# Side-chain swaps in an antibody against a TusA family sulfurtransferase

A cysteine on a loop, just ahead of a proline and a helix, is the landmark of this site on the target, a TusA family sulfurtransferase from Pseudomonadota. The binder is an antibody Fv. Every structure and outcome here is computed rather than measured.

Target sequence: MQIDKEIDARGLNCPLPLMKARKAIAEMQSGQVLRVVATDSASMRDFLAYARQAGHEMLEQQNVGREYIHVLRCR

Starting antibody: VH: QVQLVQSGAEVKKPGASVKVSCKASGYTSTFSLVHWVRQAPGQGLEWVGWILTLRGKTFYAQKFRGRVTMTRDTSISTAYMELSRLRSDDTAVYYCARTPELSDTFYLAYWGRGTLVTVSS VL: QAVLTQPPSVSGAPGQRVTISCTGSSSVNLEIKEVHWYQQLPGTAPKLLIYGDSNRPSGVPDRFSGSKSGTSASLAITGLQAEDEADYYCQSTPTGTGAVVFGGGTQLTVL

The two are predicted to dock like this:
């Protein structure tokens, strides 16, 4: 899977990872893929809710160690 | 243009509760971060907390934890702040404020006009 | 403890330049965190004056400017006018809490 943009949101607390992702997506084209790495566990629920509400496709969510990885395809 | 319209002034007795509303108009967003800030007469600005309207997650200043509840009704673009067990030193103007839609930091670009809450016996 | 410290008051004559300082405690590291400034005219809600250390929103005159050096931020007002008489607040966010912190406010008097 090709990643078009990657955001490092480690060390940021809710809602900052989502704020950064939304700003990035506003500059991306439909069909492009964003990867976000966070350390706040709230990001799991935040990104799932955001993807659903905004119509983005959640391709992947993983918990790897202390990191939470979110991969979205832009609507 | 974003406008924040707050509910009218309230007079309460000590021990009562108050619920202030903040209705947004002027754009649609699935994401909104609403802050509440109060100001006692002759005093500075004091942050109370925020609510993330996407899923209702809240974060409260330590001073208000246990007495404040923030909620929202996304169907009418309205956020609420309820403060319970009121004391005379809760007398203040209560403002709602919002970050811009695509901000990645907490600056408060839009402010309501404030709601005066007076707590007196 | 997250604290932003401002002088309680400053004054200047019309046409002069004044500055208002904002200094962060150790838990509000202004070398990393952005500082925002608000103007509050008597009897009104606060209004965003400067965001992201130095950016002016549309409608704010260019005689207002923000800067930051080390752990200290500064709001400068040049060409001081009577309508600038107001309270000014700096604001930032401490690391690790999700909180917002305001400075204690500075009352500007135009002589």
């Amino acid at each position: 899977m090709q990643i078009d943009k990657e955001i490092d949101a480690r060390g940021l607390n809710c809602p900052l990872p989502l704020m950064k992702a939304r700003k990035a997506i506003a500059e991306m084209q439909s069909g492009q893929v964003l990867r976000v790495v966070a350390t706040d566990s709230a990001s799991m629920r935040d990104f799932l809710a955001y993807a659903r509400q905004a119509g983005h496709e959640m391709l992947e969510q993983q918990n790897v160690g202390r990191e939470y990885i979110h991969v979205l395809r832009c609507r | 243009q974003v406008q924040l319209v707050q509910s009218g002034a309230e007079v309460k007795k000590p021990g009562a509760s108050v619920k202030v509303s903040c209705k947004a108009s002027g754009y649609t967003s699935t994401f909104s971060l609403v802050h509440w800030v109060r100001q006692a007469p002759g005093q500075g600005l004091e942050w109370v907390g925020w609510i993330l309207t996407l899923r209702g997650k809240t974060f409260y200043a330590q001073k208000f934890r246990g007495r404040v509840t923030m909620t929202r009704d996304t169907s009418i673009s309205t956020a609420y702040m309820e403060l319970s067990r009121l004391r005379s030193d809760d007398t203040a103007v209560y403002y709602c404020a919002r970050t811009p839609e695509l901000s990645d930091t907490f600056y408060l670009a839009y402010w309501g006009r404030g709601t005066l809450v007076t707590v007196s016996s | 403890q997250a604290v932003l410290t401002q002088p309680p008051s400053v004054s200047g004559a019309p046409g002069q330049r004044v500055t208002i300082s904002c200094t962060g405690s150790s838990s509000v590291n202004l070398e990393i965190k952005e500082v925002h400034w608000y103007q509050q005219l008597p009897g009104t809600a606060p209004k965003l004056l400067i965001y992201g250390d130095s950016n002016r929103p549309s409608g704010v005159p260019d005689r207002f400017s923000g800067s930051k050096s080390g752990t200290s931020a500064s709001l400068a007002i040049t060409g001081l006018q009577a309508e600038d008489e107001a309270d000014y607040y700096c604001q930032s966010t401490p690391t690790g809490t999700g909180a917002v912190v305001f400075g204690g406010g500075t009352q500007l008097t135009v002589l």

Numbering runs sequentially along each chain. Antibody residues are marked heavy or light, and all others belong to the target. Each round makes one swap in the parent sequence, the best design so far.

Round 1. Heavy p.Phe106Leu, in CDR-H3, improves predicted affinity. The phenylalanine lies against target Pro15, Leu16 and Met19, whereas the leucine keeps only Met19, and heavy Leu52 also loses Pro15. A shorter set of contacts does not explain the gain. The swap is carried forward.

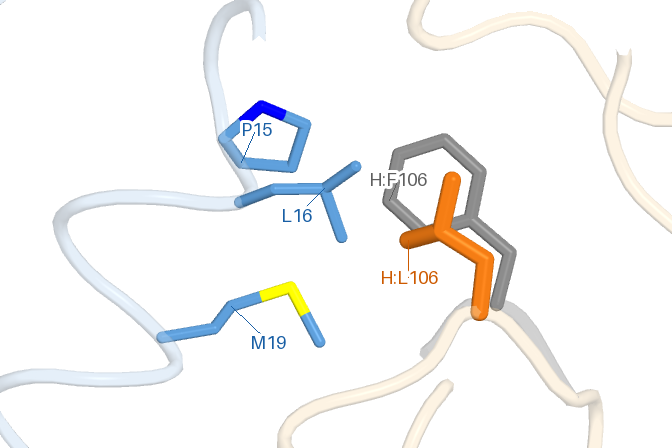
Heavy p.Phe106Leu, with the old side chain gray, the new one orange, and target Pro15, Leu16 and Met19 blue. The close-ups each come from a single predicted structure, whose polar contacts are dashed; the text counts only contacts that most of the models share.

Round 2. Think of light p.Gly98Ser, in CDR-L3, as an upgrade to modelled binding. The glycine only grazes Asn13 and Cys14, but the serine hydrogen-bonds to the backbone of both, probably anchoring the target's cysteine loop. Heavy Thr30 also gains a hydrogen bond to Gln53, and heavy Leu106 reaches Leu16. The serine joins the parent sequence.

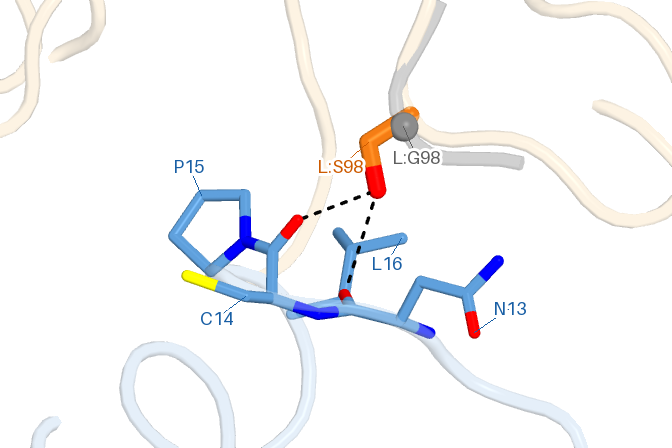
Light p.Gly98Ser beside target Asn13, Cys14, Pro15 and Leu16.

Round 3. For heavy p.Thr99Ile, in CDR-H3, computed binding comes out level with the parent sequence. The threonine scarcely reaches Met19, while the isoleucine settles against it. That is a reasonable hydrophobic pairing, but it brings no evident benefit, so the threonine stays.

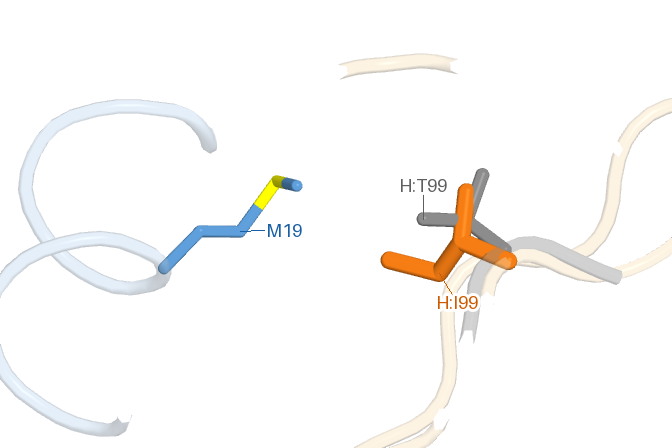
Heavy p.Thr99Ile beside target Met19.

Round 4. Against the parent sequence, heavy p.Glu101Arg, in CDR-H3, ties on predicted affinity. The glutamate's salt bridge with Arg22 gives way to a backbone hydrogen bond with the same residue. Since even charge reversal is tolerated, the bridge probably contributes little on balance. The glutamate remains.

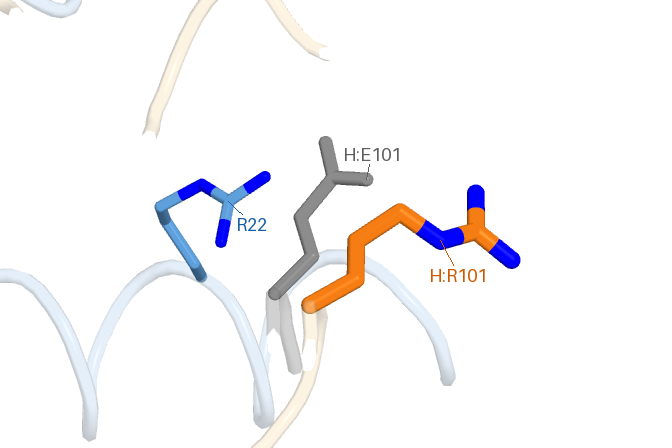
Heavy p.Glu101Arg with target Arg22.

Round 5. The heavy p.Ser103Phe variant, in CDR-H3, is expected to bind less tightly than the parent sequence. Where the serine brushes Met19, the ring presses on both Pro15 and Met19. However, heavy Leu102 loses Ala26, heavy Asp104 loses Lys20 and heavy Leu106 loses Met19. The bulk may unsettle the surrounding loop, and the swap is dropped.

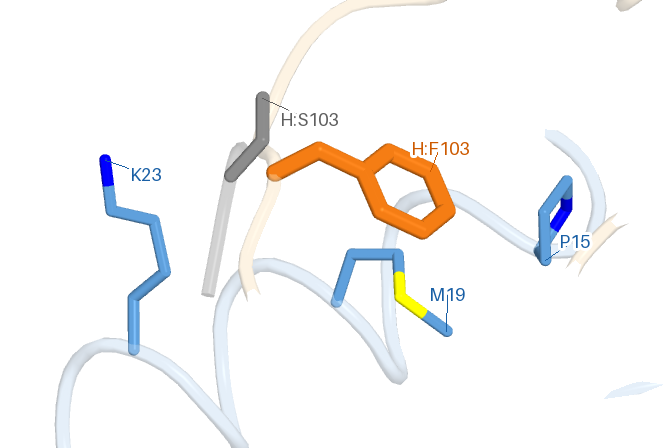
Heavy p.Ser103Phe with target Pro15, Met19 and Lys23.

Round 6. Heavy p.Phe31Lys, in CDR-H1, appears detrimental to modelled binding. The phenylalanine rests on Leu18 and Arg22 in the target helix. Lysine makes a backbone hydrogen bond to Arg22 and leans on Gln53, but gives up Leu18. A flexible cation is probably a poor substitute for a ring on this nonpolar patch beside an arginine. The phenylalanine stays.

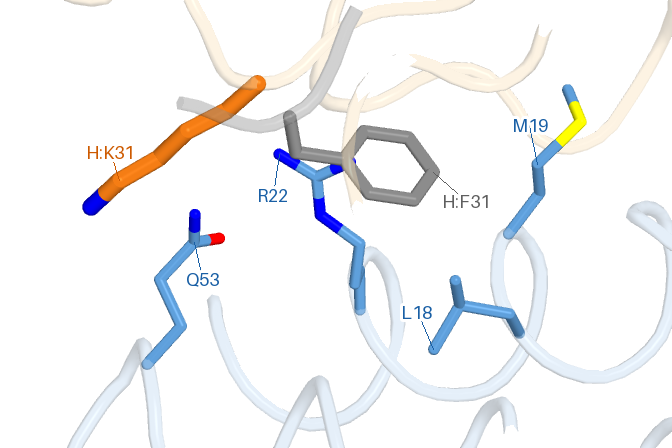
Heavy p.Phe31Lys among target Leu18, Met19, Arg22 and Gln53.

Round 7. Light p.Thr97Glu, in CDR-L3, leaves predicted affinity as it is. The threonine skims Asn13 and Leu16, and the glutamate skims only Asn13. This position seems too peripheral for the added charge to matter, and the parent sequence stands.

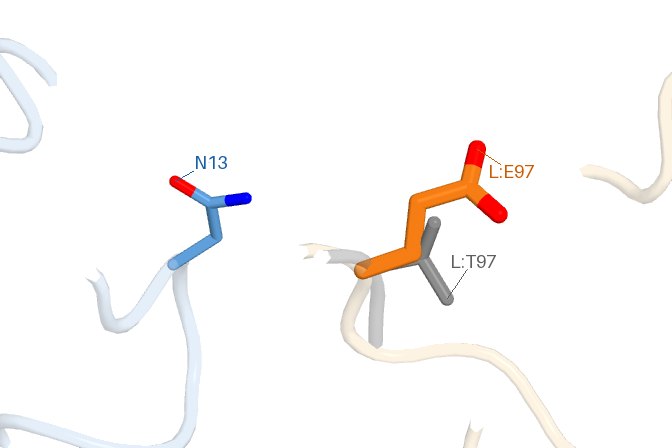
Light p.Thr97Glu near target Asn13.

Round 8. Think of heavy p.Arg55Ile, in CDR-H2, as an upgrade to predicted binding. The arginine forms a salt bridge with Asp46 but also lies against the like-charged Arg45. Isoleucine sits on Asp46 and Ala49, plausibly replacing that repulsion with a compact nonpolar fit. Heavy Phe31 gains Tyr50, heavy Leu33 gains Met19 and heavy Lys57 gains Asp46. In exchange, heavy Leu54 leaves Ala49, and the hydrogen bonds from heavy Thr30 and light Gly96 lapse. The isoleucine is carried forward.

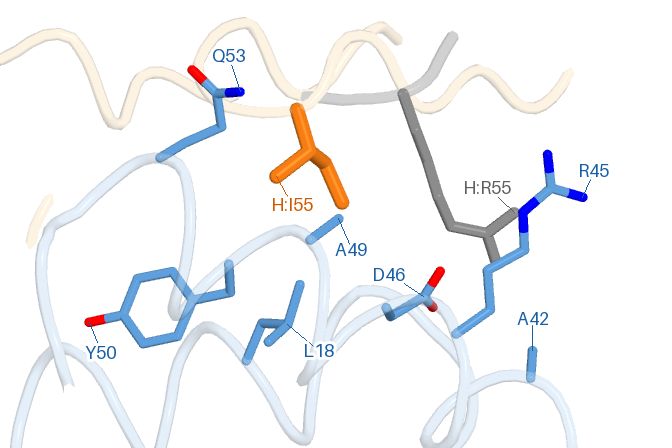
Heavy p.Arg55Ile with target Arg45, Asp46, Ala49 and their neighbours.

Round 9. For heavy p.Phe31Leu, computed binding shows a loss relative to the parent sequence. The ring now spans Leu18, Met19, Arg22 and Tyr50, whereas leucine holds only Arg22, adding a backbone hydrogen bond there. Hydrophobicity alone seems insufficient without the ring's breadth, so the swap is set aside.

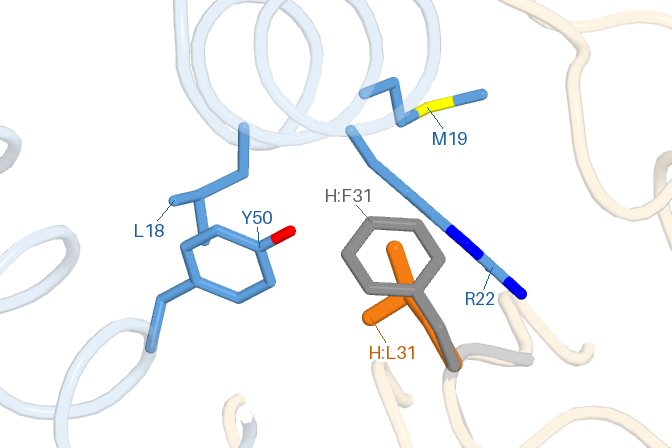
Heavy p.Phe31Leu among target Leu18, Met19, Arg22 and Tyr50.

Round 10. Against the parent sequence, light p.Gly96Thr, in CDR-L3, ties on modelled affinity. A glancing contact with Asn13 becomes a backbone hydrogen bond. Such a bond may do little more than replace one to water, and the glycine is retained.

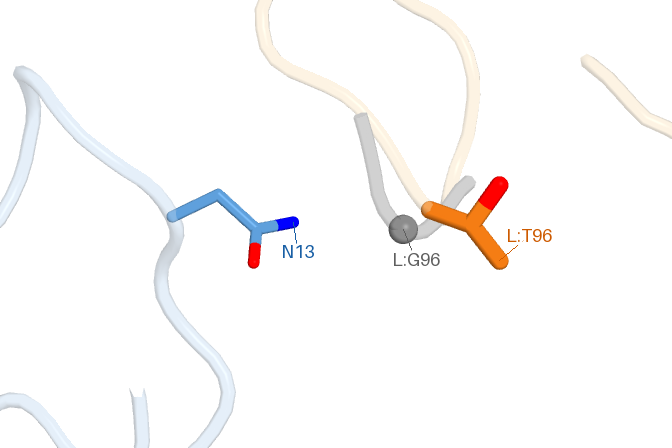
Light p.Gly96Thr beside target Asn13.

Round 11. The heavy p.Leu33Asp variant, in CDR-H1, is expected to bind less tightly than the parent sequence. Leucine covers Pro15 and Met19, while aspartate hardly meets either. A short carboxylate probably suits this greasy surface poorly, and a new salt bridge from heavy Asp104 to Lys20 does not make up the difference. The leucine stays.

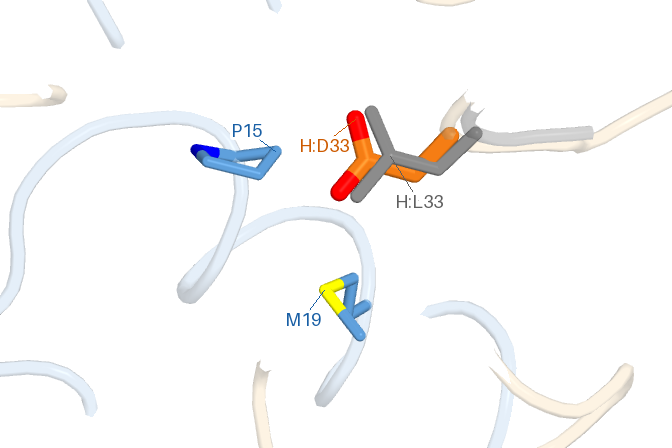
Heavy p.Leu33Asp with target Pro15 and Met19.

Round 12. Heavy p.Leu102Thr, in CDR-H3, appears detrimental to computed binding. Leucine lies along the helix at Arg22 and Ala26, but threonine manages only a faint touch on Lys23. Heavy Asp104 also stops resting on Lys23, and heavy Leu106 leaves Met19. The longer nonpolar side chain probably helps seat the loop, and it is kept.

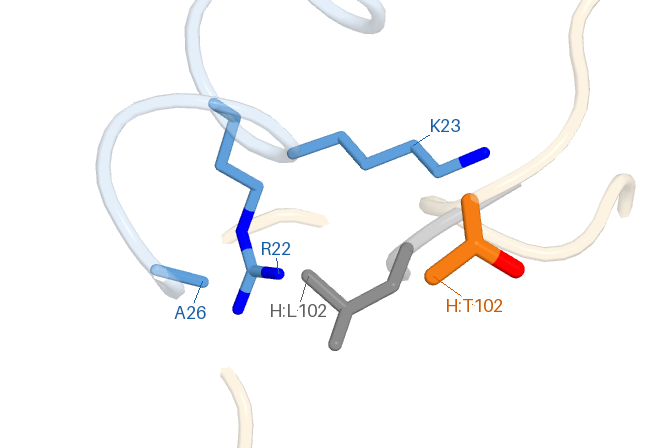
Heavy p.Leu102Thr with target Arg22, Lys23 and Ala26.

Round 13. Light p.Gly96Glu leaves predicted affinity unchanged. Like threonine before it, glutamate turns the glycine's marginal contact with Asn13 into a backbone hydrogen bond. Two quite different side chains giving the same result suggest a permissive position. The swap is not adopted.

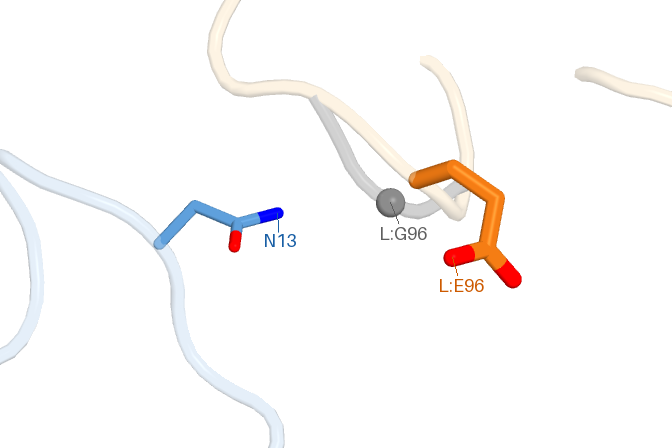
Light p.Gly96Glu beside target Asn13.

Round 14. Think of heavy p.Ser103Phe, now tried alongside heavy Ile55, as a downgrade to modelled binding. This time the ring, like the serine, merely grazes Met19. Heavy Ser29 and heavy Glu101 gain hydrogen bonds to Arg22, while heavy Ile55 loses Asp46. These shifts differ from those in round 5, so the penalty repeats without a clear shared cause in the contacts. The serine stays.

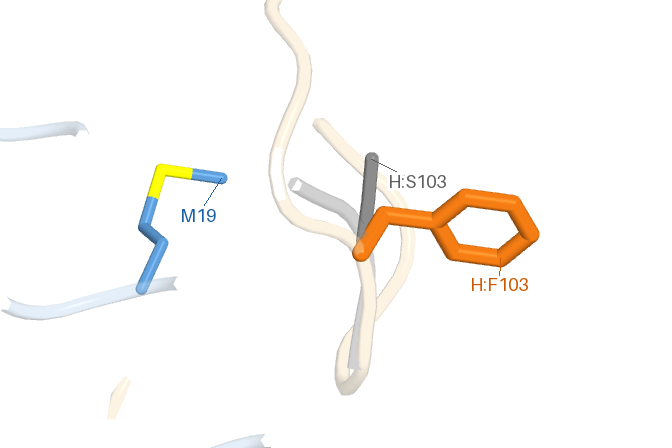
Heavy p.Ser103Phe near target Met19.

Round 15. For heavy p.Ser103Ala, the computed result is parity in binding with the parent sequence. Both small residues only brush Met19, although heavy Leu33 loses its contact there. The hydroxyl looks dispensable, which suggests that small size is what suits this position. The parent sequence is unchanged.

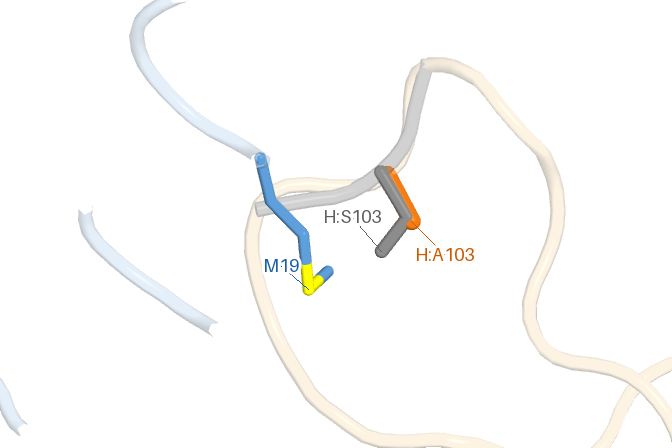
Heavy p.Ser103Ala near target Met19.

Round 16. Against the parent sequence, heavy p.Ile55Asp loses on predicted affinity. The fit against Asp46 and Ala49 disappears, and the new carboxylate sits close to that of Asp46, where it is probably repelled. The contacts that heavy Phe31, heavy Leu33 and heavy Lys57 gain in round 8 go too. With Arg45 and Asp46 side by side, either charge can meet its like here. The isoleucine is retained.

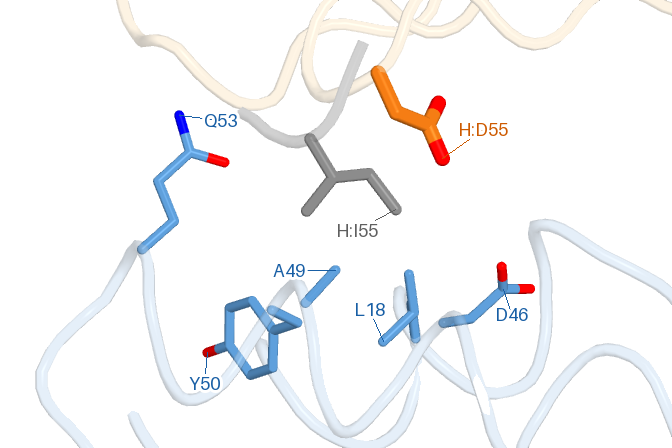
Heavy p.Ile55Asp with target Asp46, Ala49, Tyr50 and nearby residues.

Round 17. The heavy p.Phe31Arg variant is expected to bind far less tightly than the parent sequence. The ring's contacts with Leu18, Met19, Arg22 and Tyr50 give way to just a backbone hydrogen bond to Arg22. Heavy Leu33 also loses Met19, heavy Leu54 loses Gln53, and heavy Glu101 loses its salt bridge. Lost aromatic packing and a positive charge near Arg22 probably compound each other. The swap is dropped.

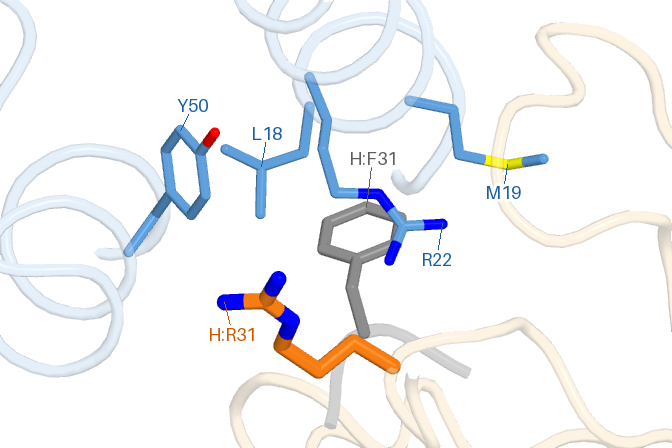
Heavy p.Phe31Arg among target Leu18, Met19, Arg22 and Tyr50.

Round 18. Heavy p.Leu106Trp appears inconsequential for modelled binding. Leucine touches Leu16 and Met19, while tryptophan covers Pro15 and Leu16. Heavy Asp104 picks up Met19 and a salt bridge with Lys20 but eases off Lys23, so the changes may offset one another. Since this large ring is tolerated, size alone cannot explain round 1. The leucine stays.

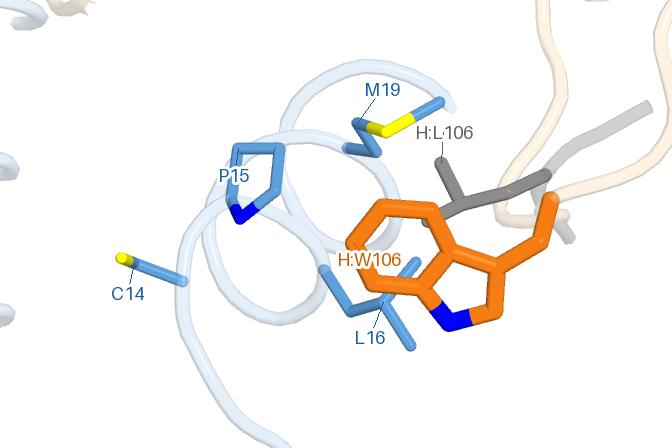
Heavy p.Leu106Trp with target Cys14, Pro15, Leu16 and Met19.

The best design overall carries heavy p.Phe106Leu, light p.Gly98Ser and heavy p.Arg55Ile. Its predicted binding is far better than that of the start, and its interface is modelled with confidence.

Final antibody: VH: QVQLVQSGAEVKKPGASVKVSCKASGYTSTFSLVHWVRQAPGQGLEWVGWILTLIGKTFYAQKFRGRVTMTRDTSISTAYMELSRLRSDDTAVYYCARTPELSDTLYLAYWGRGTLVTVSS VL: QAVLTQPPSVSGAPGQRVTISCTGSSSVNLEIKEVHWYQQLPGTAPKLLIYGDSNRPSGVPDRFSGSKSGTSASLAITGLQAEDEADYYCQSTPTGTSAVVFGGGTQLTVL

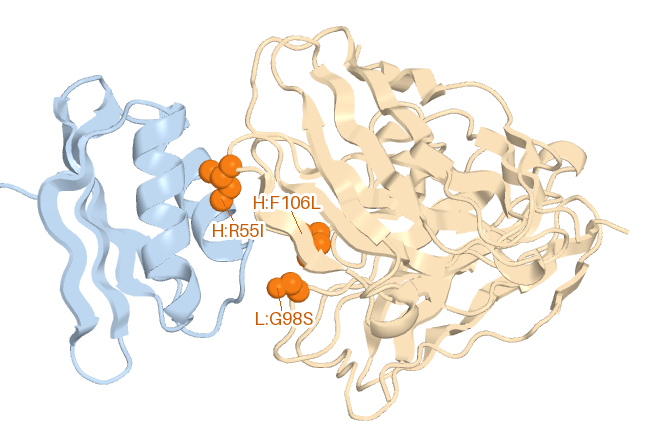
The whole final complex, with the target pale blue, the antibody pale orange and side chains that differ from the start as orange spheres.

Against this target, the predictions favor nonpolar cover for the surface around Met19. That means phenylalanine at heavy 31, spanning Leu18, Met19, Arg22 and Tyr50, leucine at heavy 33 over Pro15 and Met19, and leucine at heavy 102 along Arg22 and Ala26. At heavy 106, leucine outranks phenylalanine, and tryptophan does about as well as leucine. They also favor an uncharged isoleucine at heavy 55 and a serine at light 98 that can hydrogen-bond to the Cys14 backbone. Heavy Trp50, Leu54, Lys57 and Asp104 also line the interface, but their preferences are untested.

The models argue against positive charge or a smaller aliphatic residue at heavy 31, short polar residues at heavy 33 and 102, either charge at heavy 55, and a bulky ring at heavy 103. The swaps tried at heavy 99 and 101 and light 96 and 97 make little predicted difference, even when they add a contact.